The target was a PucR family transcriptional regulator from Dietzia, possibly a single domain of it: MRGRRWRPLSSSYSPDGYALLFSEVDREFVTQFIERNLGPVRDFDRTRGTALLDTLGAWFGADGSTSATAERLFVHVNTVYQRLDRLDSVLGTGWRRGDRALELRLALRLAELPGA

The starting binder was this nanobody, numbered sequentially along its chain: QVQLVESGGGSVQAGGSLRLSCAASGNISSIKEMGWFRQAPGKEREGVAALYLPDGSTYYADSVKGRFTVSLDNAKNTVYLQMNSLKPEDTALYYCAAAPFEGGLSGGGGGQYRYWGQGTQVTVSA

Structure prediction before any mutation:
């Protein structure tokens, strides 16, 4: 049905394994995966004018350290706690660890690729 | 809506001092954090100093800690950045920024800061 394969748009491959791994996957499936995982956060940010997606990325980039997240975002640590509480309400509990965290990390990385 | 206007920039010799001002107007009661960012030519914008309005606590980039002080004058709705012991590497365009309690981000560096001033130039000569 879908014969189209997902490919990066750049003229050279990044050393990142994500682009290589998904070069043969239908782009529509990648888009759906991103939307399933990040859609609720994106919709909340759009509707409420917040930056929960930015906070989510900084949280994982800081390996779950609240203080490092605050440093990356240059906000007070209490602001990070408040944003994480809001992420709990948007994503449900359990997003910080295990398979859910893996899916979110992957979706965040795939959303950075061209055409995402 | 919040508007931010910086002033106080200029040229100074190394070891000197400057005080930057950021006058805020509009819906100021909606603001949770106010702070200062800077951008040197060819570099990314970086946070310098900020004030968390609910409890008055402050925080600083390591590069300015002990030399810069951020403060608030509630009566004038003005945030100050006192810069002492200035170094040539402090040369940059300095921006005032504000983050609201809710409904916050559209564009701009810092990620979490919605309102930005136009910037004021600080130049520190050796």
């Amino acid at each position: 049905m879908r014969g189209r394969r997902w490919r990066p748009l750049s003229s050279s491959y990044s050393p990142d394994g994500y682009a290589l791994l998904f070069s043969e996957v239908d782009r529509e499936f990648v888009t759906q995966f991103i939307e399933r995982n990040l859609g609720p956060v994106r919709d909340f940010d759009r509707t409420r004018g917040t930056a929960l997606l930015d906070t989510l990325g900084a949280w994982f980039g800081a390996d779950g350290s609240t203080s490092a997240t605050a440093e990356r975002l240059f906000v007070h640590v209490n602001t990070v706690y408040q944003r994480l509480d809001r992420l709990d309400s948007v994503l449900g509990t359990g997003w910080r660890r295990g398979d859910r965290a893996l899916e979110l990390r992957l979706a965040l990385r795939l959303a950075e690729l061209p055409g995402a | 809506q919040v508007q931010l206007v910086e002033s106080g920039g200029g040229s100074v010799q190394a070891g000197g001092s400057l005080r930057l001002s950021c006058a805020a107007s509009g819906n100021i009661s909606s603001i949770k954090e106010m702070g200062w960012f800077r951008q040197a030519p060819g570099k990314e914008r970086e946070g310098v100093a900020a004030l968390y309005l609910p409890d008055g606590s402050t925080y600083y980039a390591d590069s300015v800690k002990g030399r810069f002080t951020v403060s608030l004058d509630n009566a004038k709705n003005t945030v100050y950045l006192q810069m002492n012991s200035l170094k040539p590497e402090d040369t940059a365009l300095y921006y005032c920024a504000a983050a609201p309690f809710e409904g916050g981000l559209s564009g701009g560096g810092g990620g979490q800061y919605r309102y930005w001033g136009q910037g004021t130039q600080v130049t520190v000569s050796a």

Every structure here, and every gain, loss or tie, was a computational estimate rather than a measurement.

The first mutant, with G111A and Y113E in the binder's CDR3, was a far weaker predicted hit than the starting sequence. G111 had only grazed target A51 and D54, while Y113 had hydrogen-bonded to the backbone of target F74. The mutant could not be placed reliably on the target. Losing the tyrosine's bond may have mattered, but so may losing the glycine's flexibility. The starting design remained the parent sequence.

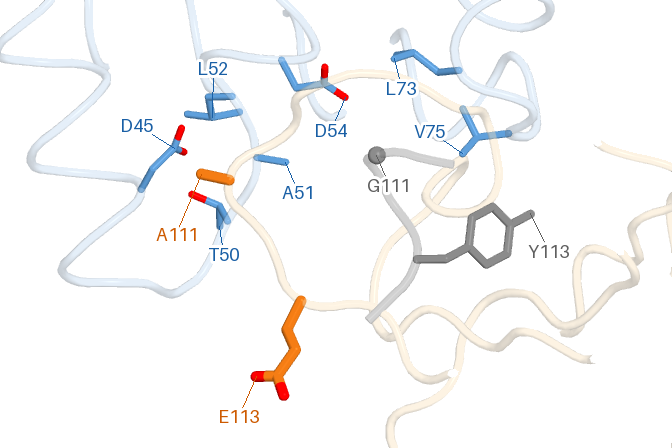
G111A and Y113E near target A51, D54, L73 and V75, with old side chains in gray, new ones in orange and target residues in blue. Here and below, any dashes link polar atoms that lie close in one sampled model; some don't hold up in repeat predictions, and the text doesn't count them.

Y59A in CDR2 and Q112I in CDR3 yielded a much looser binder in the prediction. Y59 had rested against the target loop of F74, V75 and H76, bonding to the H76 backbone. Q112 had hydrogen-bonded to target D54, T55 and R83. Alanine lacks the ring and isoleucine the polar amide, so either mutation could explain why no convincing complex emerged.

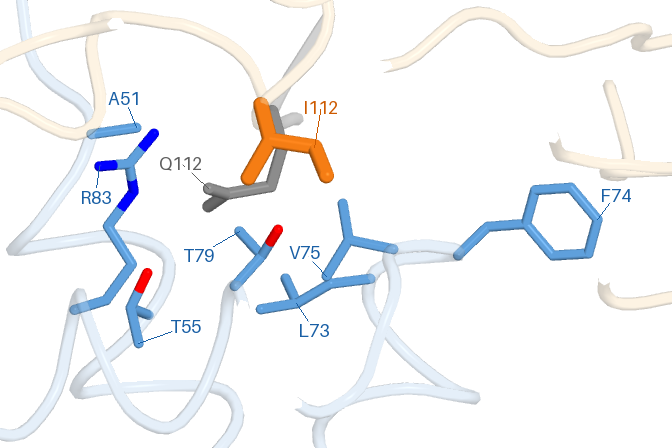
Q112I beside target T55, L73, V75 and R83.

With P100Q and E102Q in CDR3, computed binding was far weaker than for the parent sequence. P100 had merely brushed target R83, but E102 had formed salt bridges with target R48 and R86. The mutant's placement was uncertain. Removing a negative charge beside those arginines was a plausible cause, although replacing proline could also have loosened the loop.

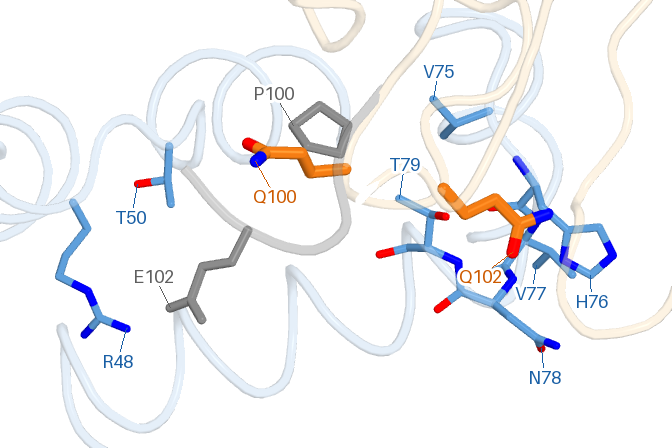
P100Q and E102Q, shown with target R48, T50 and T79.

The mutant with Y59F in CDR2 and G110L in CDR3 was a predicted hit comparable to the parent sequence. F59 still lay against target F74, V75 and H76, though without the hydroxyl it lost the bond to the H76 backbone. This suggested that the ring mattered more than that bond. G110 had skimmed target L73, and L110 found no lasting contact. Neither mutation was kept.

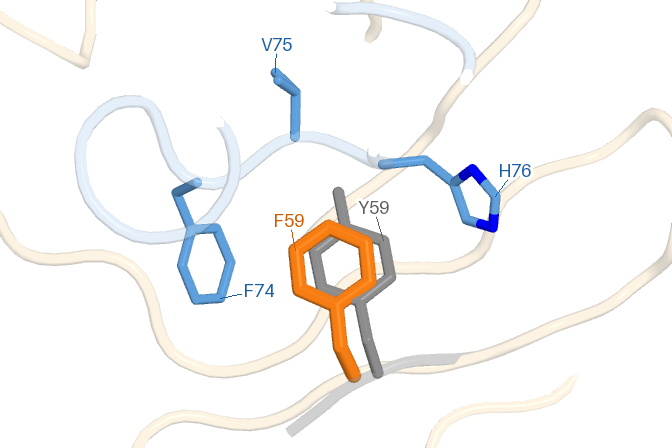
Y59F against target F74, V75 and H76.

Y59W and Y113R, applied to the parent sequence, gave a far looser modelled binder. No dependable structure showed what became of the tyrosines' contacts with the target loop around F74. Tryptophan may have been too bulky where phenylalanine had fitted, or arginine may have been a poor substitute for the ring at 113.

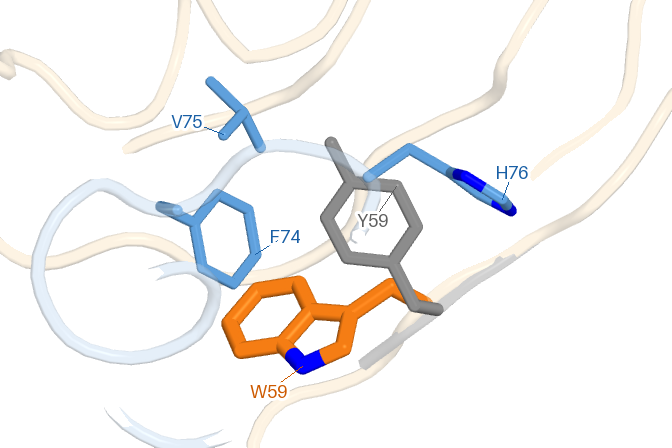
Y59W beside target F74, V75 and H76.

With Y52I and Y59W together in CDR2, predicted binding fell far below that of the parent sequence. Y52 had leaned on target H76 and N78, next to the stretch covered by Y59, and the mutant had no well-defined position on the target. Tryptophan at 59 was again a suspect, but trading a flat ring for branched isoleucine could also have spoiled the fit.

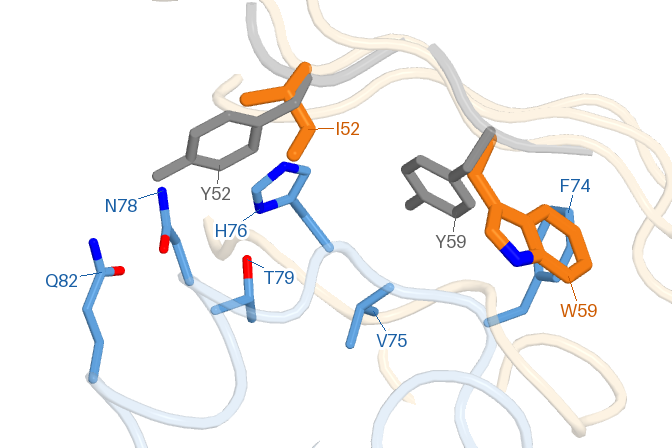
Y52I and Y59W around target F74, V75, H76 and N78.

The binder carrying Y52G and P100T was a much weaker computed hit than the parent sequence. Glycine removed the whole side chain that had met target H76 and N78, while threonine replaced a proline only marginally touching target R83. No credible complex was found. The missing ring seemed the likelier cause, though the pairing left that open.

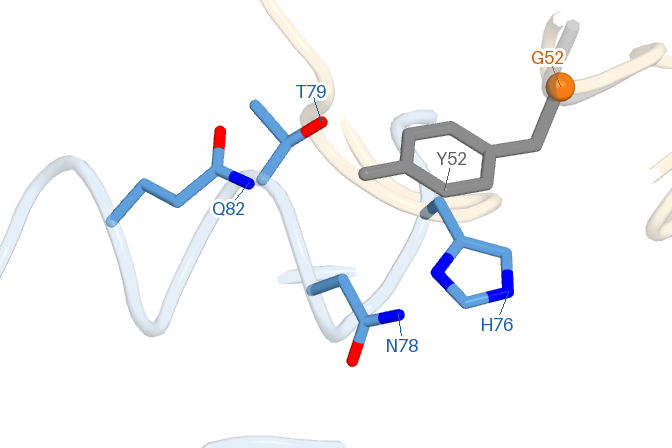
Y52G near target H76, N78, T79 and Q82.

Y52F, together with L105F in CDR3, yielded a binder expected to be far looser than the parent sequence. Phenylalanine could in principle have preserved Y52's packing, and L105 had bonded to target G49 backbone to backbone. Yet the mutant could not be positioned with confidence, a result the old contacts did not readily explain.

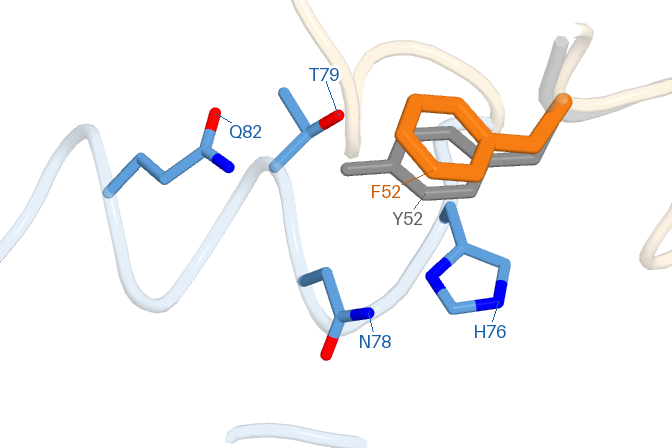
Y52F near target H76, N78, T79 and Q82.

With K32R in CDR1 and P100N in CDR3, predicted binding was stronger than for the parent sequence. K32 had touched target T79 and hydrogen-bonded to Q82, but had held its positive charge close to target R83. R32 only grazed Q82, and N100 now bonded to R83 through its backbone. Elsewhere, binder F101 settled against target Q82, and binder R114 bonded to the backbone of target G49. Reduced repulsion and a better-seated CDR3 may both have helped. This mutant became the parent sequence.

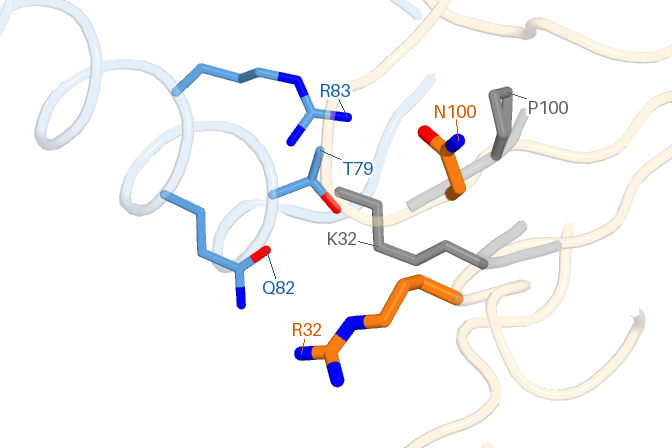
K32R and P100N with target T79, Q82 and R83.

Adding E33D in CDR1 and L105S in CDR3 made a stronger predicted hit than that new parent. The shorter aspartate kept glutamate's hydrogen bonds to target T79 and the H76 backbone, and still touched V75, though it no longer packed against H76. L105 had by now been only at the fringe of the interface, and serine likewise just brushed target G49. Binder R32 gained packing and a hydrogen bond with target Q82, so CDR1 may have fitted more snugly. Both mutations were carried forward.

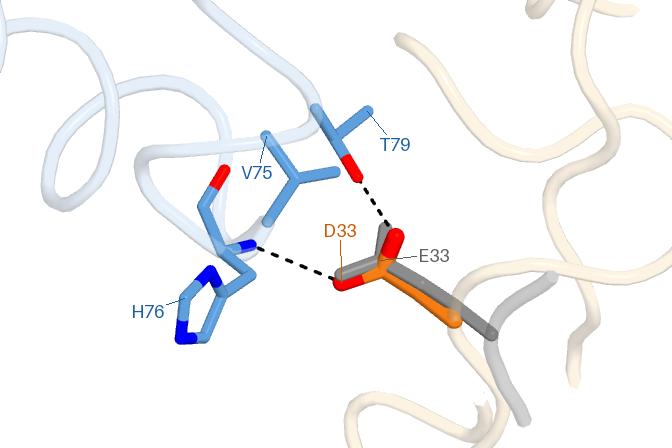
E33D with target V75, H76 and T79.

D33Q and E102F, applied next, yielded a far looser binder in the model, with no trustworthy placement. Glutamine put a longer, neutral side chain where D33 had bonded to target H76 and T79. E102 had only light contacts in this parent, but phenylalanine was probably ill suited to the surrounding target arginines, R48, R83 and R86. Either change could have been responsible.

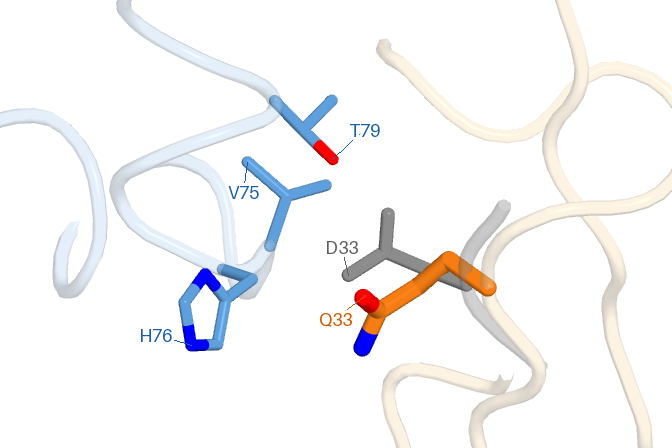
D33Q beside target V75, H76 and T79.

With F101D and E102D in CDR3, computed binding was stronger than for the parent sequence. F101 had lain against target Q82 and bonded through its backbone to R83, whereas the backbone of D101 bonded to target Q82 and R86. D102 turned glancing contacts into salt bridges with target R48 and R86, like those of the starting design. Binder R32 exchanged its bond to target Q82 for bonds to T79 and the N78 backbone, and the backbone of binder Q112 reached target R83. Short acidic side chains apparently suited this arginine-rich helical surface, and the pair joined the parent sequence.

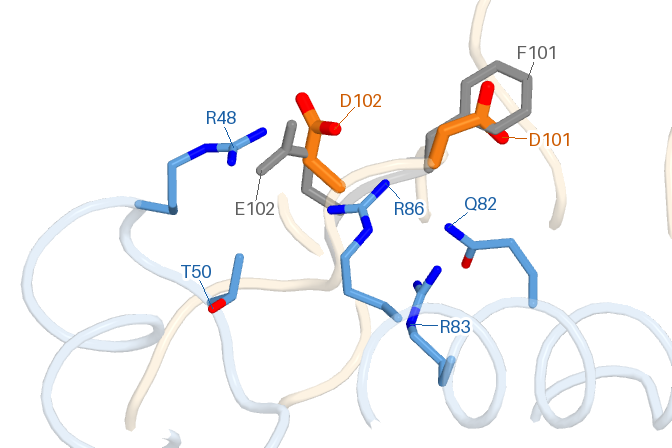
F101D and E102D among target R48, Q82, R83 and R86.

The mutant with D101F and Q112L was a far weaker predicted hit than the parent sequence. Restoring F101 brought back its earlier contacts, and binder R32 switched its bonding back to target Q82. Leucine kept Q112's packing against target L73 and V75 and also leaned on R83, but lost the hydrogen bonds to target A51, T55 and R83. Binder R114 lost its bond to the backbone of target R48 as well. Because earlier parents had tolerated F101, the missing glutamine probably accounted for much of the drop.

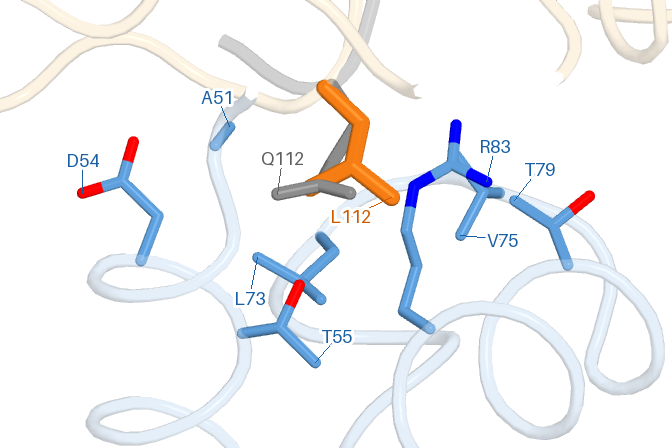
Q112L among target A51, T55, L73, V75 and R83.

Y52F and D101A yielded a looser predicted binder than the parent sequence. F52 retained the packing against target H76 and N78, so a modelled complex could form without that hydroxyl. A101 bonded through its backbone to target R83 instead of Q82 and R86, and binder R32 again traded its bonds to target N78 and T79 for Q82. That echo of the previous mutant hinted that D101 helped organize these bonds, although Y52F may have shared the cost.

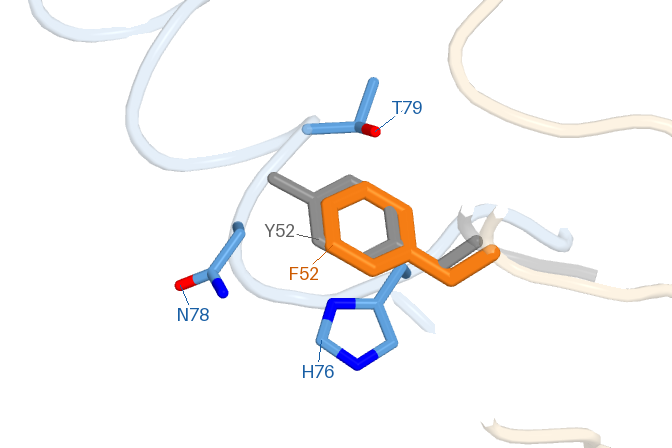
Y52F beside target H76, N78 and T79.

With D33Q in CDR1 and S106L in CDR3, modelled binding was much weaker than for the parent sequence, and no reliable arrangement emerged. S106 had made no consistent target contact, whereas D33 had bonded to target T79 and the H76 backbone. Since glutamate and aspartate had both served at 33, and both glutamine mutants had fared badly, the negative charge probably mattered. D33Q was never tested alone, however.

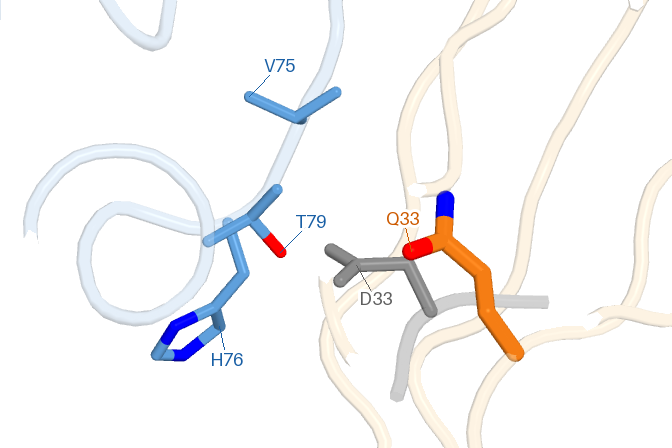
D33Q with target V75, H76 and T79.

The binder with Q112T and Y113E was a far weaker computed hit than the parent sequence. The shorter threonine lost glutamine's hydrogen bonds and only skimmed target G49, T50 and A51. Y113 had bonded to the backbone of target F74 and touched V75, but E113 lay against target A51. The whole binder shifted: its R114 bonded to the backbones of target L73 and F74, while its R32 lost the bonds to target N78 and T79, and its D101 the bond to Q82. Together, Q112 and Y113 appeared to hold the binder in register.

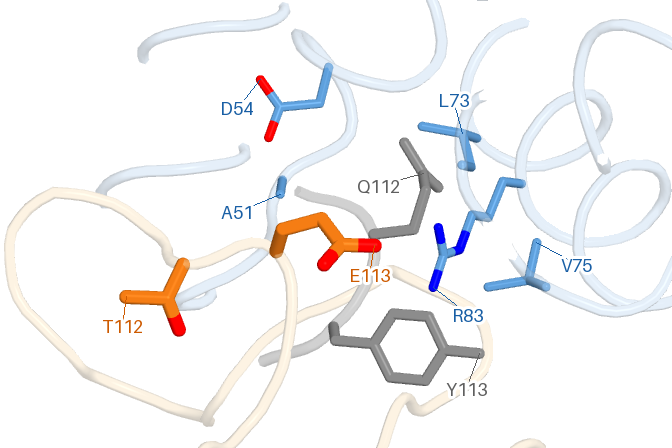
Q112T and Y113E with target A51, D54, L73, V75 and R83.

The best design overall carried K32R, E33D, P100N, F101D, E102D and L105S. It was predicted to be far better than the start, with moderate confidence in its interface. Its sequence was: QVQLVESGGGSVQAGGSLRLSCAASGNISSIRDMGWFRQAPGKEREGVAALYLPDGSTYYADSVKGRFTVSLDNAKNTVYLQMNSLKPEDTALYYCAAANDDGGSSGGGGGQYRYWGQGTQVTVSA

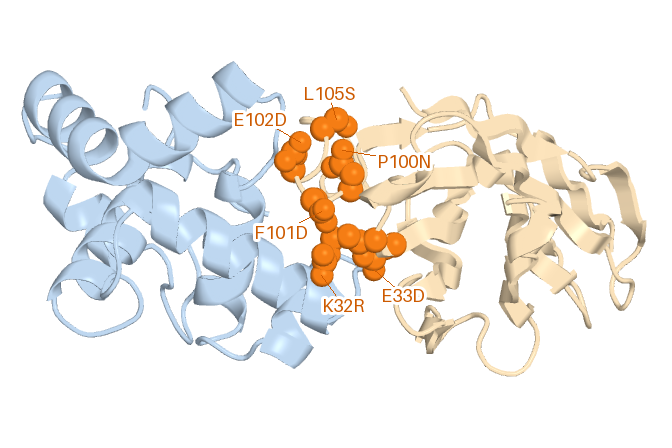
The whole final complex, with the target in pale blue, the binder in pale orange and side chains that differ from the start as orange spheres.

So what did this target want from a binder? Around the target loop from F74 to H76, the predictions favored aromatic rings: the binder's Y52, Y59 and Y113, with phenylalanine also tolerated at 59. Framework F37 and CDR2 S57 contacted that loop too, but were never varied. They favored an acid at binder position 33, facing target H76 and T79, and arginine at 32, reaching target N78, T79 and Q82. Toward target R48, R83 and R86, they favored asparagine at binder position 100 and aspartates at 101 and 102, supplying backbone hydrogen bonds and, from 102, salt bridges. At binder position 112 they favored glutamine, which combined packing with bonds to target A51, T55 and R83.

The predictions argued against removing those rings, enlarging 59 to tryptophan, neutralizing the acids, or putting a shorter or purely hydrophobic side chain at 112. Because every mutant carried a pair of mutations, each preference for a single position remained an inference.